# Designing a minibinder against an RH1 domain-containing protein

The target, an RH1 domain-containing protein: MPNFDDEVTVVDVYDLASDIGKECEIIIEKYGPEAVTALLPKVINALEFLENLAVRNEKENQALHELTAKISQLENDKIEKAEYRQRFEKEIEAIEEQWRTESADLVTAVARLQDENKRLRRTVNSPGDGSSAPPSPAREHDQEVLSRLSSTAEKQRATLRHQESQLQEKQQHIDSVSSP

The starting binder: SYLETAEEAEELAEELLNNPPPADEVARGLEEILPDFEGTPDGERLERMINAAEEAAEADPDDEEAQARLRVLRLFAGLFLKVLASQQAALAAS

In silico complex, binder last:
């Protein structure tokens, strides 16, 4: 807000200097150059001083204007970053809830498959059907499938833990960038 | 702070016209400044300033500040040279 309507500009100083110079010329014409010999250097020094002040004032006003605009830009950038952070945090929370739900469903599915496997092993090993002690090729195939499913479930569980850790690191990064 | 009003600047100019300093005071003031002028090439300085102002005014003919500065420098350089020429003539006559 440092806008002063009555500020003296450098052009104003030059206009004043021109007026004073013209009056000095009239004095020289009337009374000769010796009439202004001591005065003219003092007038020139005063006008140079005034010019320097006007230049400095103009530079200071321009710098203040530029800084004010920069502050406004930075304030707007801060608001935009806060809005982006809030949206990103909500997206992360939604992804985490989805993963928690999917992880719980996978754990339940693995537990059910393990129970089915145990039940099928009892059925294959049950006496009375002639399916006694030695493993059959079908039983070996079922055990291999279960081993692959168990390994797949464990890999998925490890992936979920890794992704959760990555999300927590991204949340900490957001917090550190957004902190005051 | 700057001059408060343009009217005060005009009054200052009129006061200088209506109340010129006495000749002995003018001569004494020049003596106070003369060693600086004789010890420095003030004519060369003024020429450099005018040349720079001419370059600035030529580079942008619509720059009112550059044009105004050039006019003022030419005016005061002329006045200053008249005073120096008068002083040299007075010294030669003594």
């Amino acid at each position: 807000m440092p806008n002063f309507d009555d500020e003296v500009t450098v052009v104003d100083v030059y206009d004043l200097a021109s007026d004073i110079g013209k009056e000095c010329e009239i004095i020289i014409e009337k009374y000769g150059p010796e009439a202004v010999t001591a005065l003219l250097p003092k007038v020139i020094n005063a006008l140079e001083f005034l010019e320097n002040l006007a230049v400095r004032n103009e530079k200071e006003n321009q710098a203040l204007h530029e800084l004010t605009a920069k502050i406004s830009q930075l304030e707007n950038d801060k608001i935009e970053k806060a809005e982006y952070r809030q949206r990103f945090e909500k997206e992360i929370e939604a992804i985490e809830e989805q993963w928690r739900t999917e992880s719980a469903d996978l754990v339940t599915a693995v537990a059910r498959l393990q129970d089915e496997n145990k039940r099928l092993r009892r059925t294959v090993n049950s006496p009375g059907d002639g399916s006694s002690a030695p493993p059959s090729p079908a039983r070996e195939h079922d055990q291999e499938v279960l081993s692959r499913l168990s390994s797949t479930a464990e890999k998925q569980r490890a992936t979920l833990r890794h992704q959760e850790s990555q999300l927590q690191e991204k949340q900490q990064h957001i917090d550190s960038v957004s902190s005051p | 702070s700057y001059l408060e009003t343009a009217e005060e600047a005009e009054e200052l100019a009129e006061e200088l016209l209506n109340n010129p300093p006495p000749a002995d005071e003018v001569a004494r003031g020049l003596e106070e400044i003369l060693p600086d002028f004789e010890g420095t090439p003030d004519g060369e300085r003024l020429e450099r300033m005018i040349n720079a102002a001419e370059e600035a005014a030529e580079a942008d003919p619509d720059d009112e500040e550059a044009q105004a500065r050039l006019r003022v420098l030419r005016l005061f350089a002329g006045l200053f040279l008249k005073v120096l020429a008068s002083q040299q003539a007075a010294l030669a006559a003594s």

All structures and binding effects described here come from computation rather than measurement.

## Helix 4 and the flanking helices

The first candidate changes R to V at position 69 of the binder, which greatly weakens predicted binding. In helix 4, R69 lies against target Y14 and forms a salt bridge with target E51. Valine probably lacks the reach and charge for this role, and the variant has no reliable binding pose. The starting design remains the template, the best design so far on which each candidate is built.

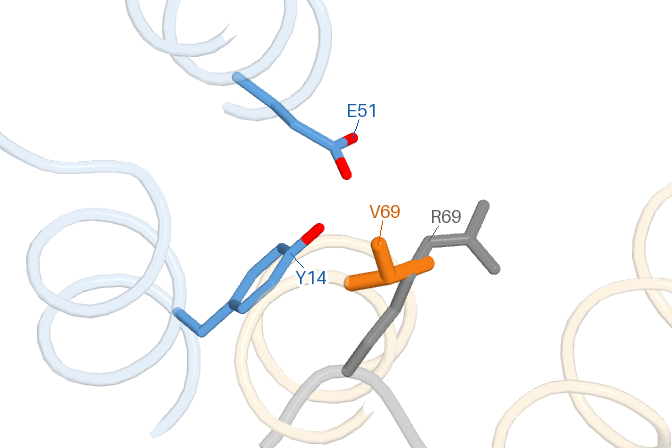
R to V at position 69, overlaid on the earlier pose, with the old side chain gray, the new one orange, and target Y14 and E51 blue. In every panel, a dashed line is a polar contact in that particular model; the discussion ignores those that don't recur across predictions.

The next candidate pairs L to P at position 17 with L to V at position 75; the computed effect is inconsequential. In helix 1, L17 touches target E23 and I27, whereas proline only grazes E25. In helix 4, L75 meets target S18 and G21, whereas valine just brushes G21. The binder shifts and gains contacts with target P41, N45 and E51, which may compensate. Neither substitution is kept.

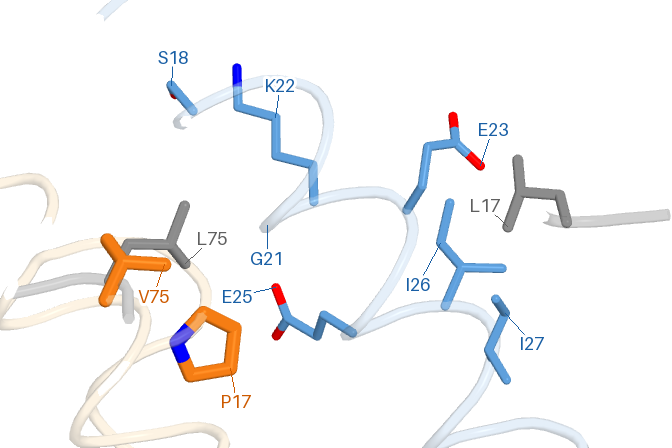
L to V at position 75 and L to P at position 17, with target S18, G21, E23, E25 and I27.

Should F to M at position 76 be adopted, the target is expected to be held far more weakly. From helix 4, F76 rests in a largely hydrophobic patch of target A17, G21, L40, V43, I44 and L47. Methionine yields no dependable pose, perhaps because its flexible, unbranched chain fits poorly there. The template is unchanged.

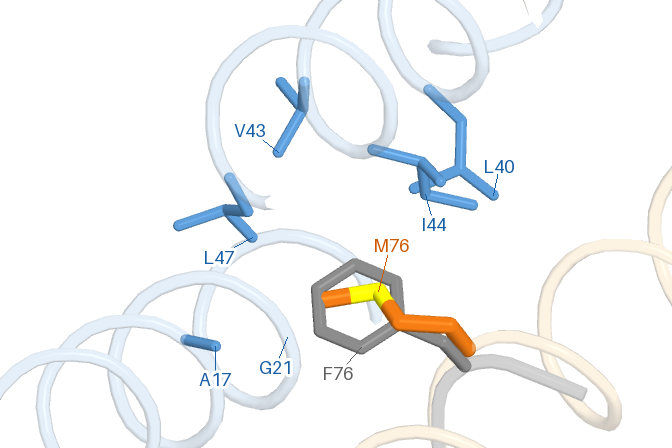
F to M at position 76, with target A17, G21, L40, V43, I44 and L47.

The candidate with A to R at position 68 is a stronger predicted binder than the template. Alanine, in helix 4, reaches only target Y14. Arginine keeps that contact, extends to target V11 and forms a salt bridge with D15, so its length and charge both plausibly help. The pose also adjusts, bringing binder L79 against target I28. This candidate becomes the template.

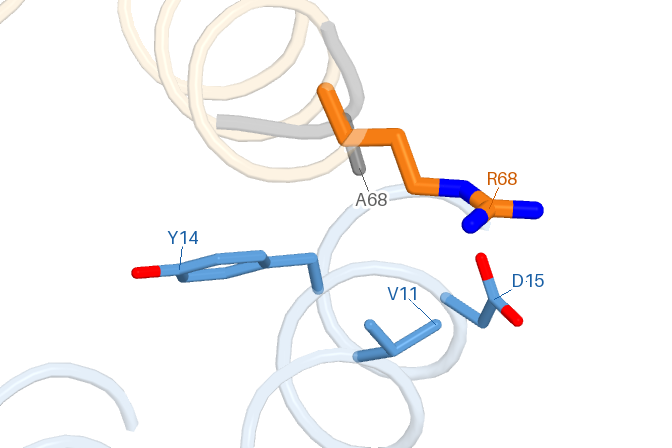
A to R at position 68, with target V11, Y14 and D15.

## Helix 3, the hydrophobic patch and the periphery

Under E to G at position 58 of the binder, modelled affinity moves downward. Neither residue contacts the target consistently, yet the pose moves and binder L79 parts from target I28. Glycine may loosen helix 3 and affect the interface indirectly. The glutamate stays.

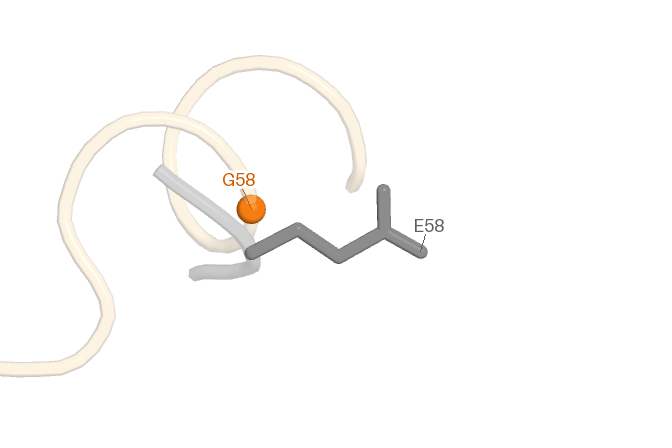
E to G at binder position 58, with no target residue near enough to draw.

With L to R at position 3 and R to I at position 45, predicted binding improves. Position 3, in helix 1, has no lasting target contact either way. In helix 3, R45 hydrogen-bonds to target N45 and pairs with E48, while isoleucine instead packs against target I44 and E48. Neighbors take up the polar roles: binder D42 bonds to target N45, and binder R48 forms a salt bridge with target E48. Binder M49 also meets target L47, although packing around target V10, V11 and Y14 thins. The helix 3 rearrangement may explain the gain, but neither substitution is tested alone. Both enter the template.

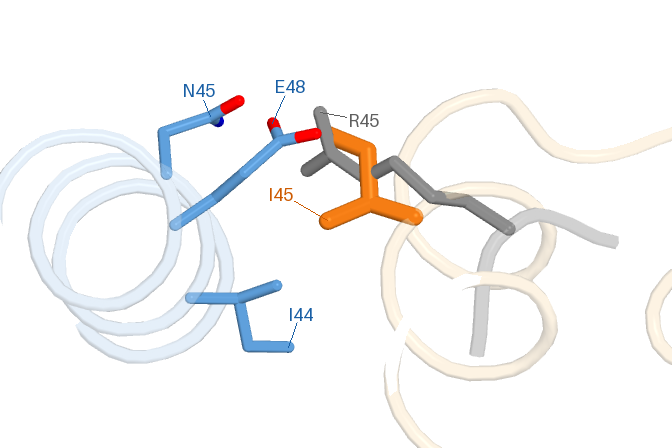
R to I at position 45, with target I44, N45 and E48.

Changing L to R at position 17 leaves computed binding unchanged. In the current template this helix 1 leucine no longer holds a stable target contact, and arginine makes none either. Leucine is retained.

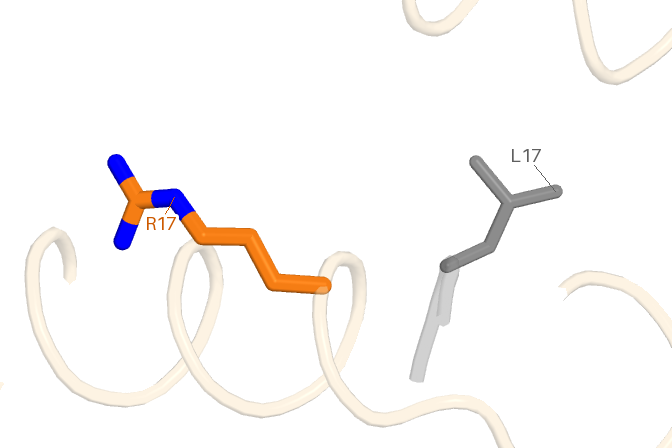
L to R at position 17, with the old binder overlaid on the new pose and no target residue close enough to show.

Combining A to I at position 56 with F to L at position 76 earns a beneficial verdict in the predictions. Position 56, in helix 3, has no regular target contact before or after. F76 sits against target A17, G21, L40 and V43, while leucine only skims A17, G21, I44 and L47. Binder I45 moves from target I44 to P41, and binder R48 adds packing with target E48 and takes over the bond to N45 from binder D42. These contacts do not clearly explain the gain or assign it to either substitution. Both are carried forward.

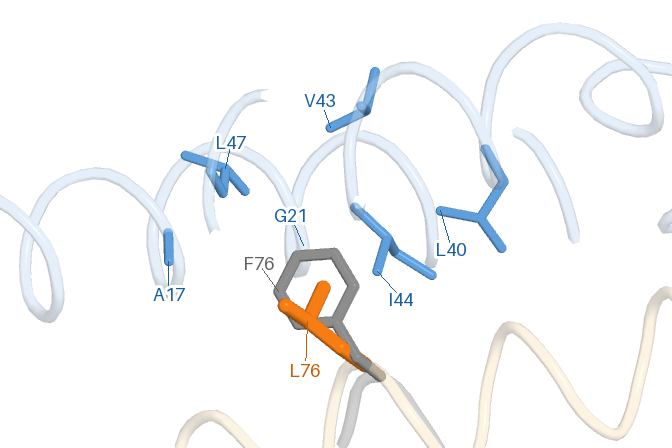
F to L at position 76, with target A17, G21, L40, V43, I44 and L47.

If A to S at position 9 is adopted, the target is predicted to be held about equally tightly. Neither alanine nor the more polar serine engages the target steadily from this helix 1 site, and the template stands.

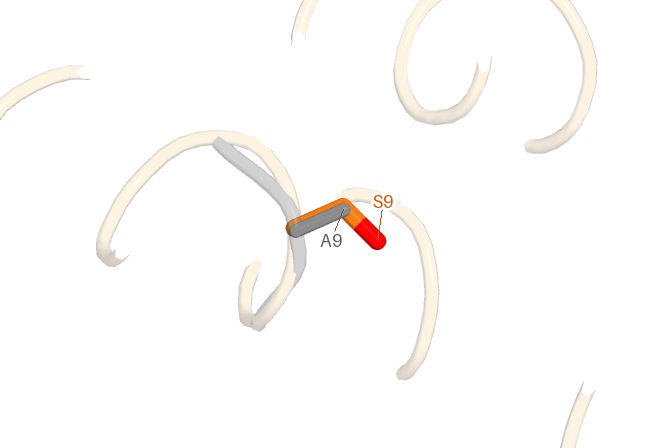
A to S at position 9, with no target residue in drawing range.

## Around target D15 and I44

The candidate with R to M at position 68 and L to E at position 91 is modelled as about as effective a binder as the template. Methionine preserves packing against target V11 and Y14 but gives up the D15 salt bridge, suggesting that the charge is dispensable. Position 91, farther along helix 4, has no persistent target contact in either form. Neither substitution is adopted.

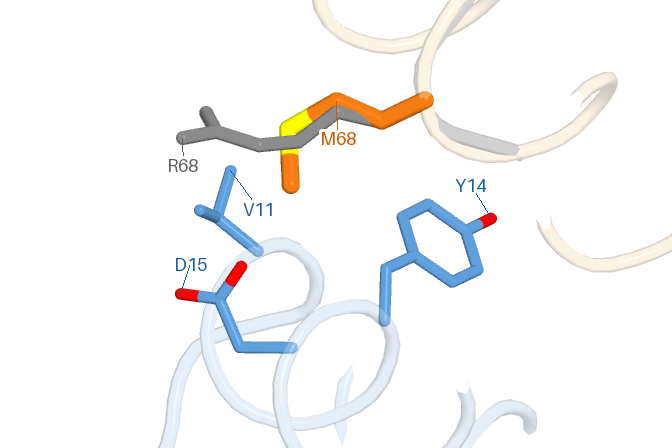
R to M at position 68, with target V11, Y14 and D15.

Under R to Q at position 68, predicted affinity hardly moves. Glutamine loses target V11, keeps Y14 and replaces the D15 salt bridge with a hydrogen bond. Arginine, methionine and glutamine all extend farther than alanine, so reach may matter more here than any particular bond. R68 remains.

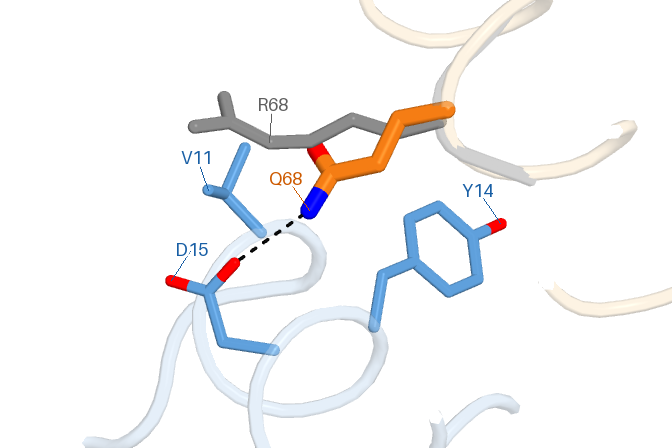
R to Q at position 68, with target V11, Y14 and D15.

With M to F at position 49 and R to E at position 71, computed binding holds steady. From helix 3, phenylalanine meets target I44 as methionine does, so either hydrophobic side chain seems to serve. The charge reversal in helix 4 falls at a site without stable target contact. Binder R68 and V72 lose touch with target V11 and A17, respectively, at no evident net cost. The pair is not kept.

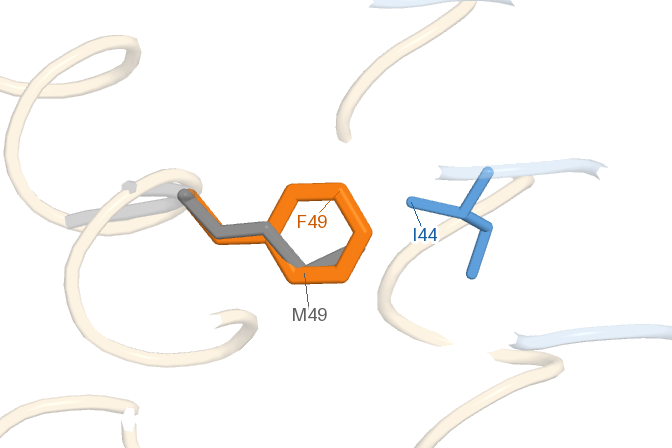
M to F at position 49, with target I44.

## Along the contact faces of helices 3 and 4

Changing V to K at position 83 sharply weakens predicted binding. The compact valine in helix 4 rests on target T37. Lysine is probably too long or too costly to bury there, and no convincing pose emerges. V83 stays.

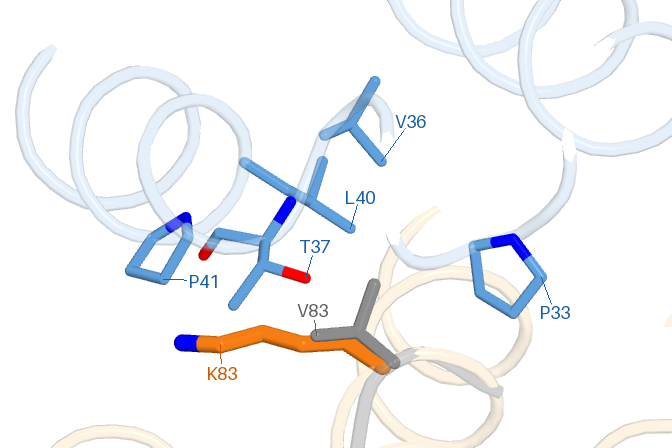
V to K at position 83, overlaid on the earlier pose, with target P33, V36, T37, L40 and P41.

For M to V at position 49 together with R to N at position 69, the computed verdict is strongly detrimental. In the template, M49 contacts target I44, and R69 engages target Y14 and E51. Both replacements are shorter, and the variant cannot be placed reliably. This echoes the earlier loss of R69, though position 49 may contribute. Both are dropped.

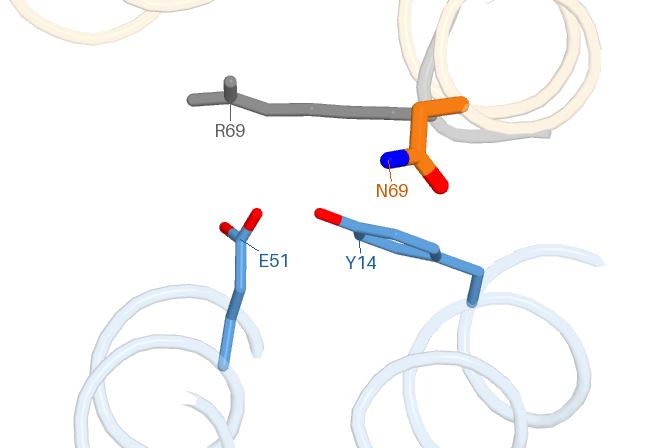
R to N at position 69, overlaid on the earlier pose, with target Y14 and E51.

Should L to N at position 75 and L to K at position 79 be adopted, the expected hold on the target is much weaker. These helix 4 leucines flank target G21, with L75 also covering target S18 and L79 covering target C24, E25 and I28. Polar replacements presumably spoil this close packing, though the pose is uncertain and their effects cannot be separated. Both leucines stay.

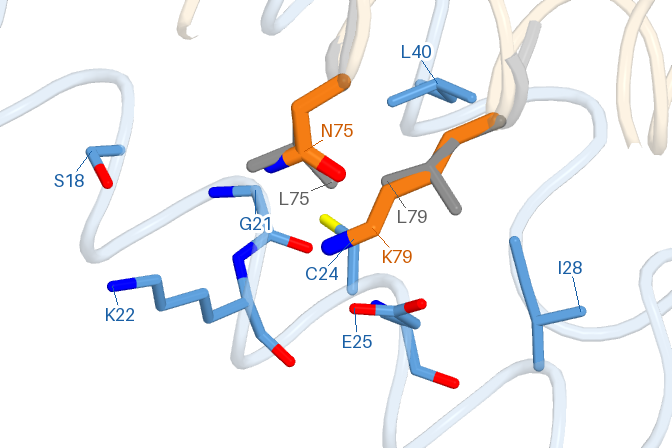
L to K at position 79 and L to N at position 75, overlaid on the earlier pose, with target S18, G21, C24, E25 and I28.

The candidate with I to M at position 45 and E to V at position 65 is a far weaker predicted binder than the template. I45 leans on target P41, while E65, in helix 4, touches target V10 and Y14 near the like-charged target E58. Any relief from repulsion is apparently outweighed, but without a trustworthy pose the cause is unresolved. The template is unchanged.

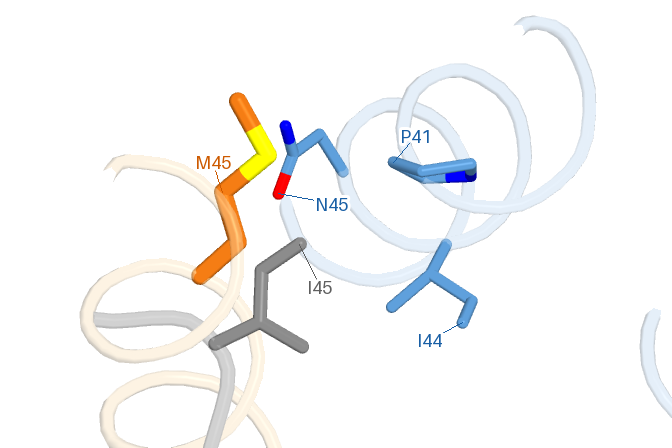
I to M at position 45, overlaid on the earlier pose, with target P41, I44 and N45.

Under R to Y at position 48 and E to K at position 65, modelled affinity stays about level. Tyrosine keeps packing against target E48 and hydrogen-bonds to E51, but loses arginine's E48 salt bridge and N45 bond. Lysine keeps target Y14, leaves V10 and turns the repulsion with target E58 into a salt bridge. Gains and losses may cancel, and neither substitution is retained.

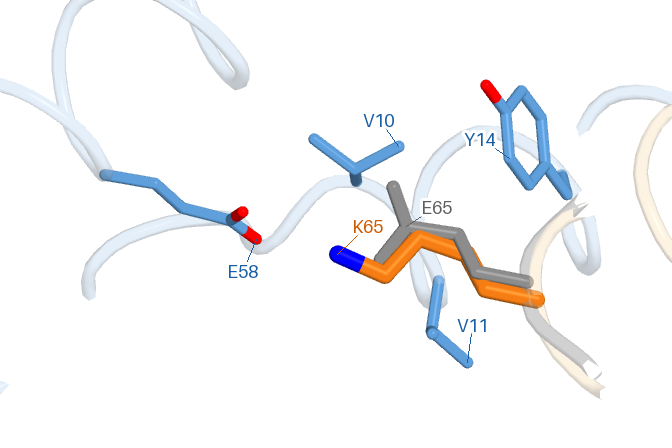
E to K at position 65, with target V10, V11, Y14 and E58.

With V to I at position 72, predicted binding is essentially steady. Both branched side chains reach from helix 4 to target Y14, A17 and S18. The extra carbon finds no new partner, while binder R68 and L75 lose contact with target V11 and S18, respectively. Valine is kept.

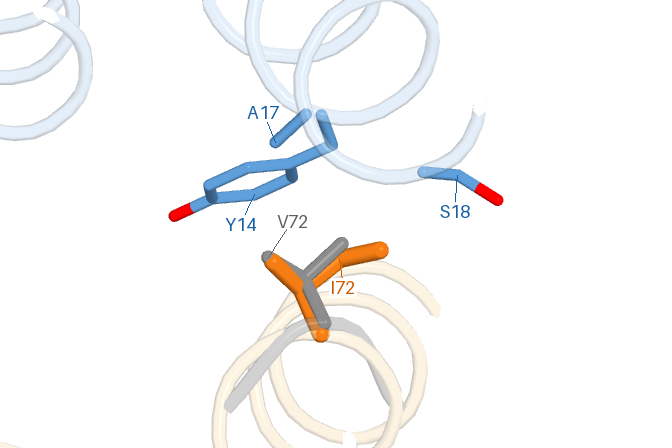
V to I at position 72, with target Y14, A17 and S18.

## The whole interface

The best design, predicted to bind far better than the start, carries R3, I45, I56, R68 and L76, and its interface is modelled with confidence.

Its sequence: SYRETAEEAEELAEELLNNPPPADEVARGLEEILPDFEGTPDGEILERMINAAEEIAEADPDDEEAQRRLRVLRLLAGLFLKVLASQQAALAAS

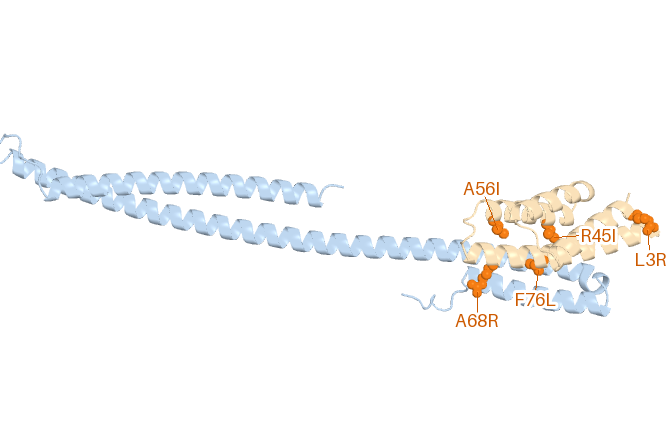
The final complex, with the target pale blue, the binder pale orange and side chains that differ from the start as orange spheres.

The predictions favor a binder that lays a hydrophobic stripe of helix 4 along the target: V or I at position 72 against target Y14, A17 and S18, leucines at 75 and 79 around target G21, F80 against target P41 and I44, and compact V83 against target T37. Position 76 accepts phenylalanine, or leucine alongside I56.

Beside that stripe, they favor long side chains that can both pack and reach polar partners. Binder R69 spans target Y14 and E51, while R, Q or M serves at position 68. Helix 3 adds nonpolar support through I45 on target P41 and M or F at position 49 on target I44, with R48 engaging target N45 and E48.

The predictions argue against shortening R69, and against methionine at binder position 76, lysine at 83 and glycine at 58. They also disfavor polar replacements at 75 and 79, and M45 combined with V65, although that evidence comes only from paired substitutions.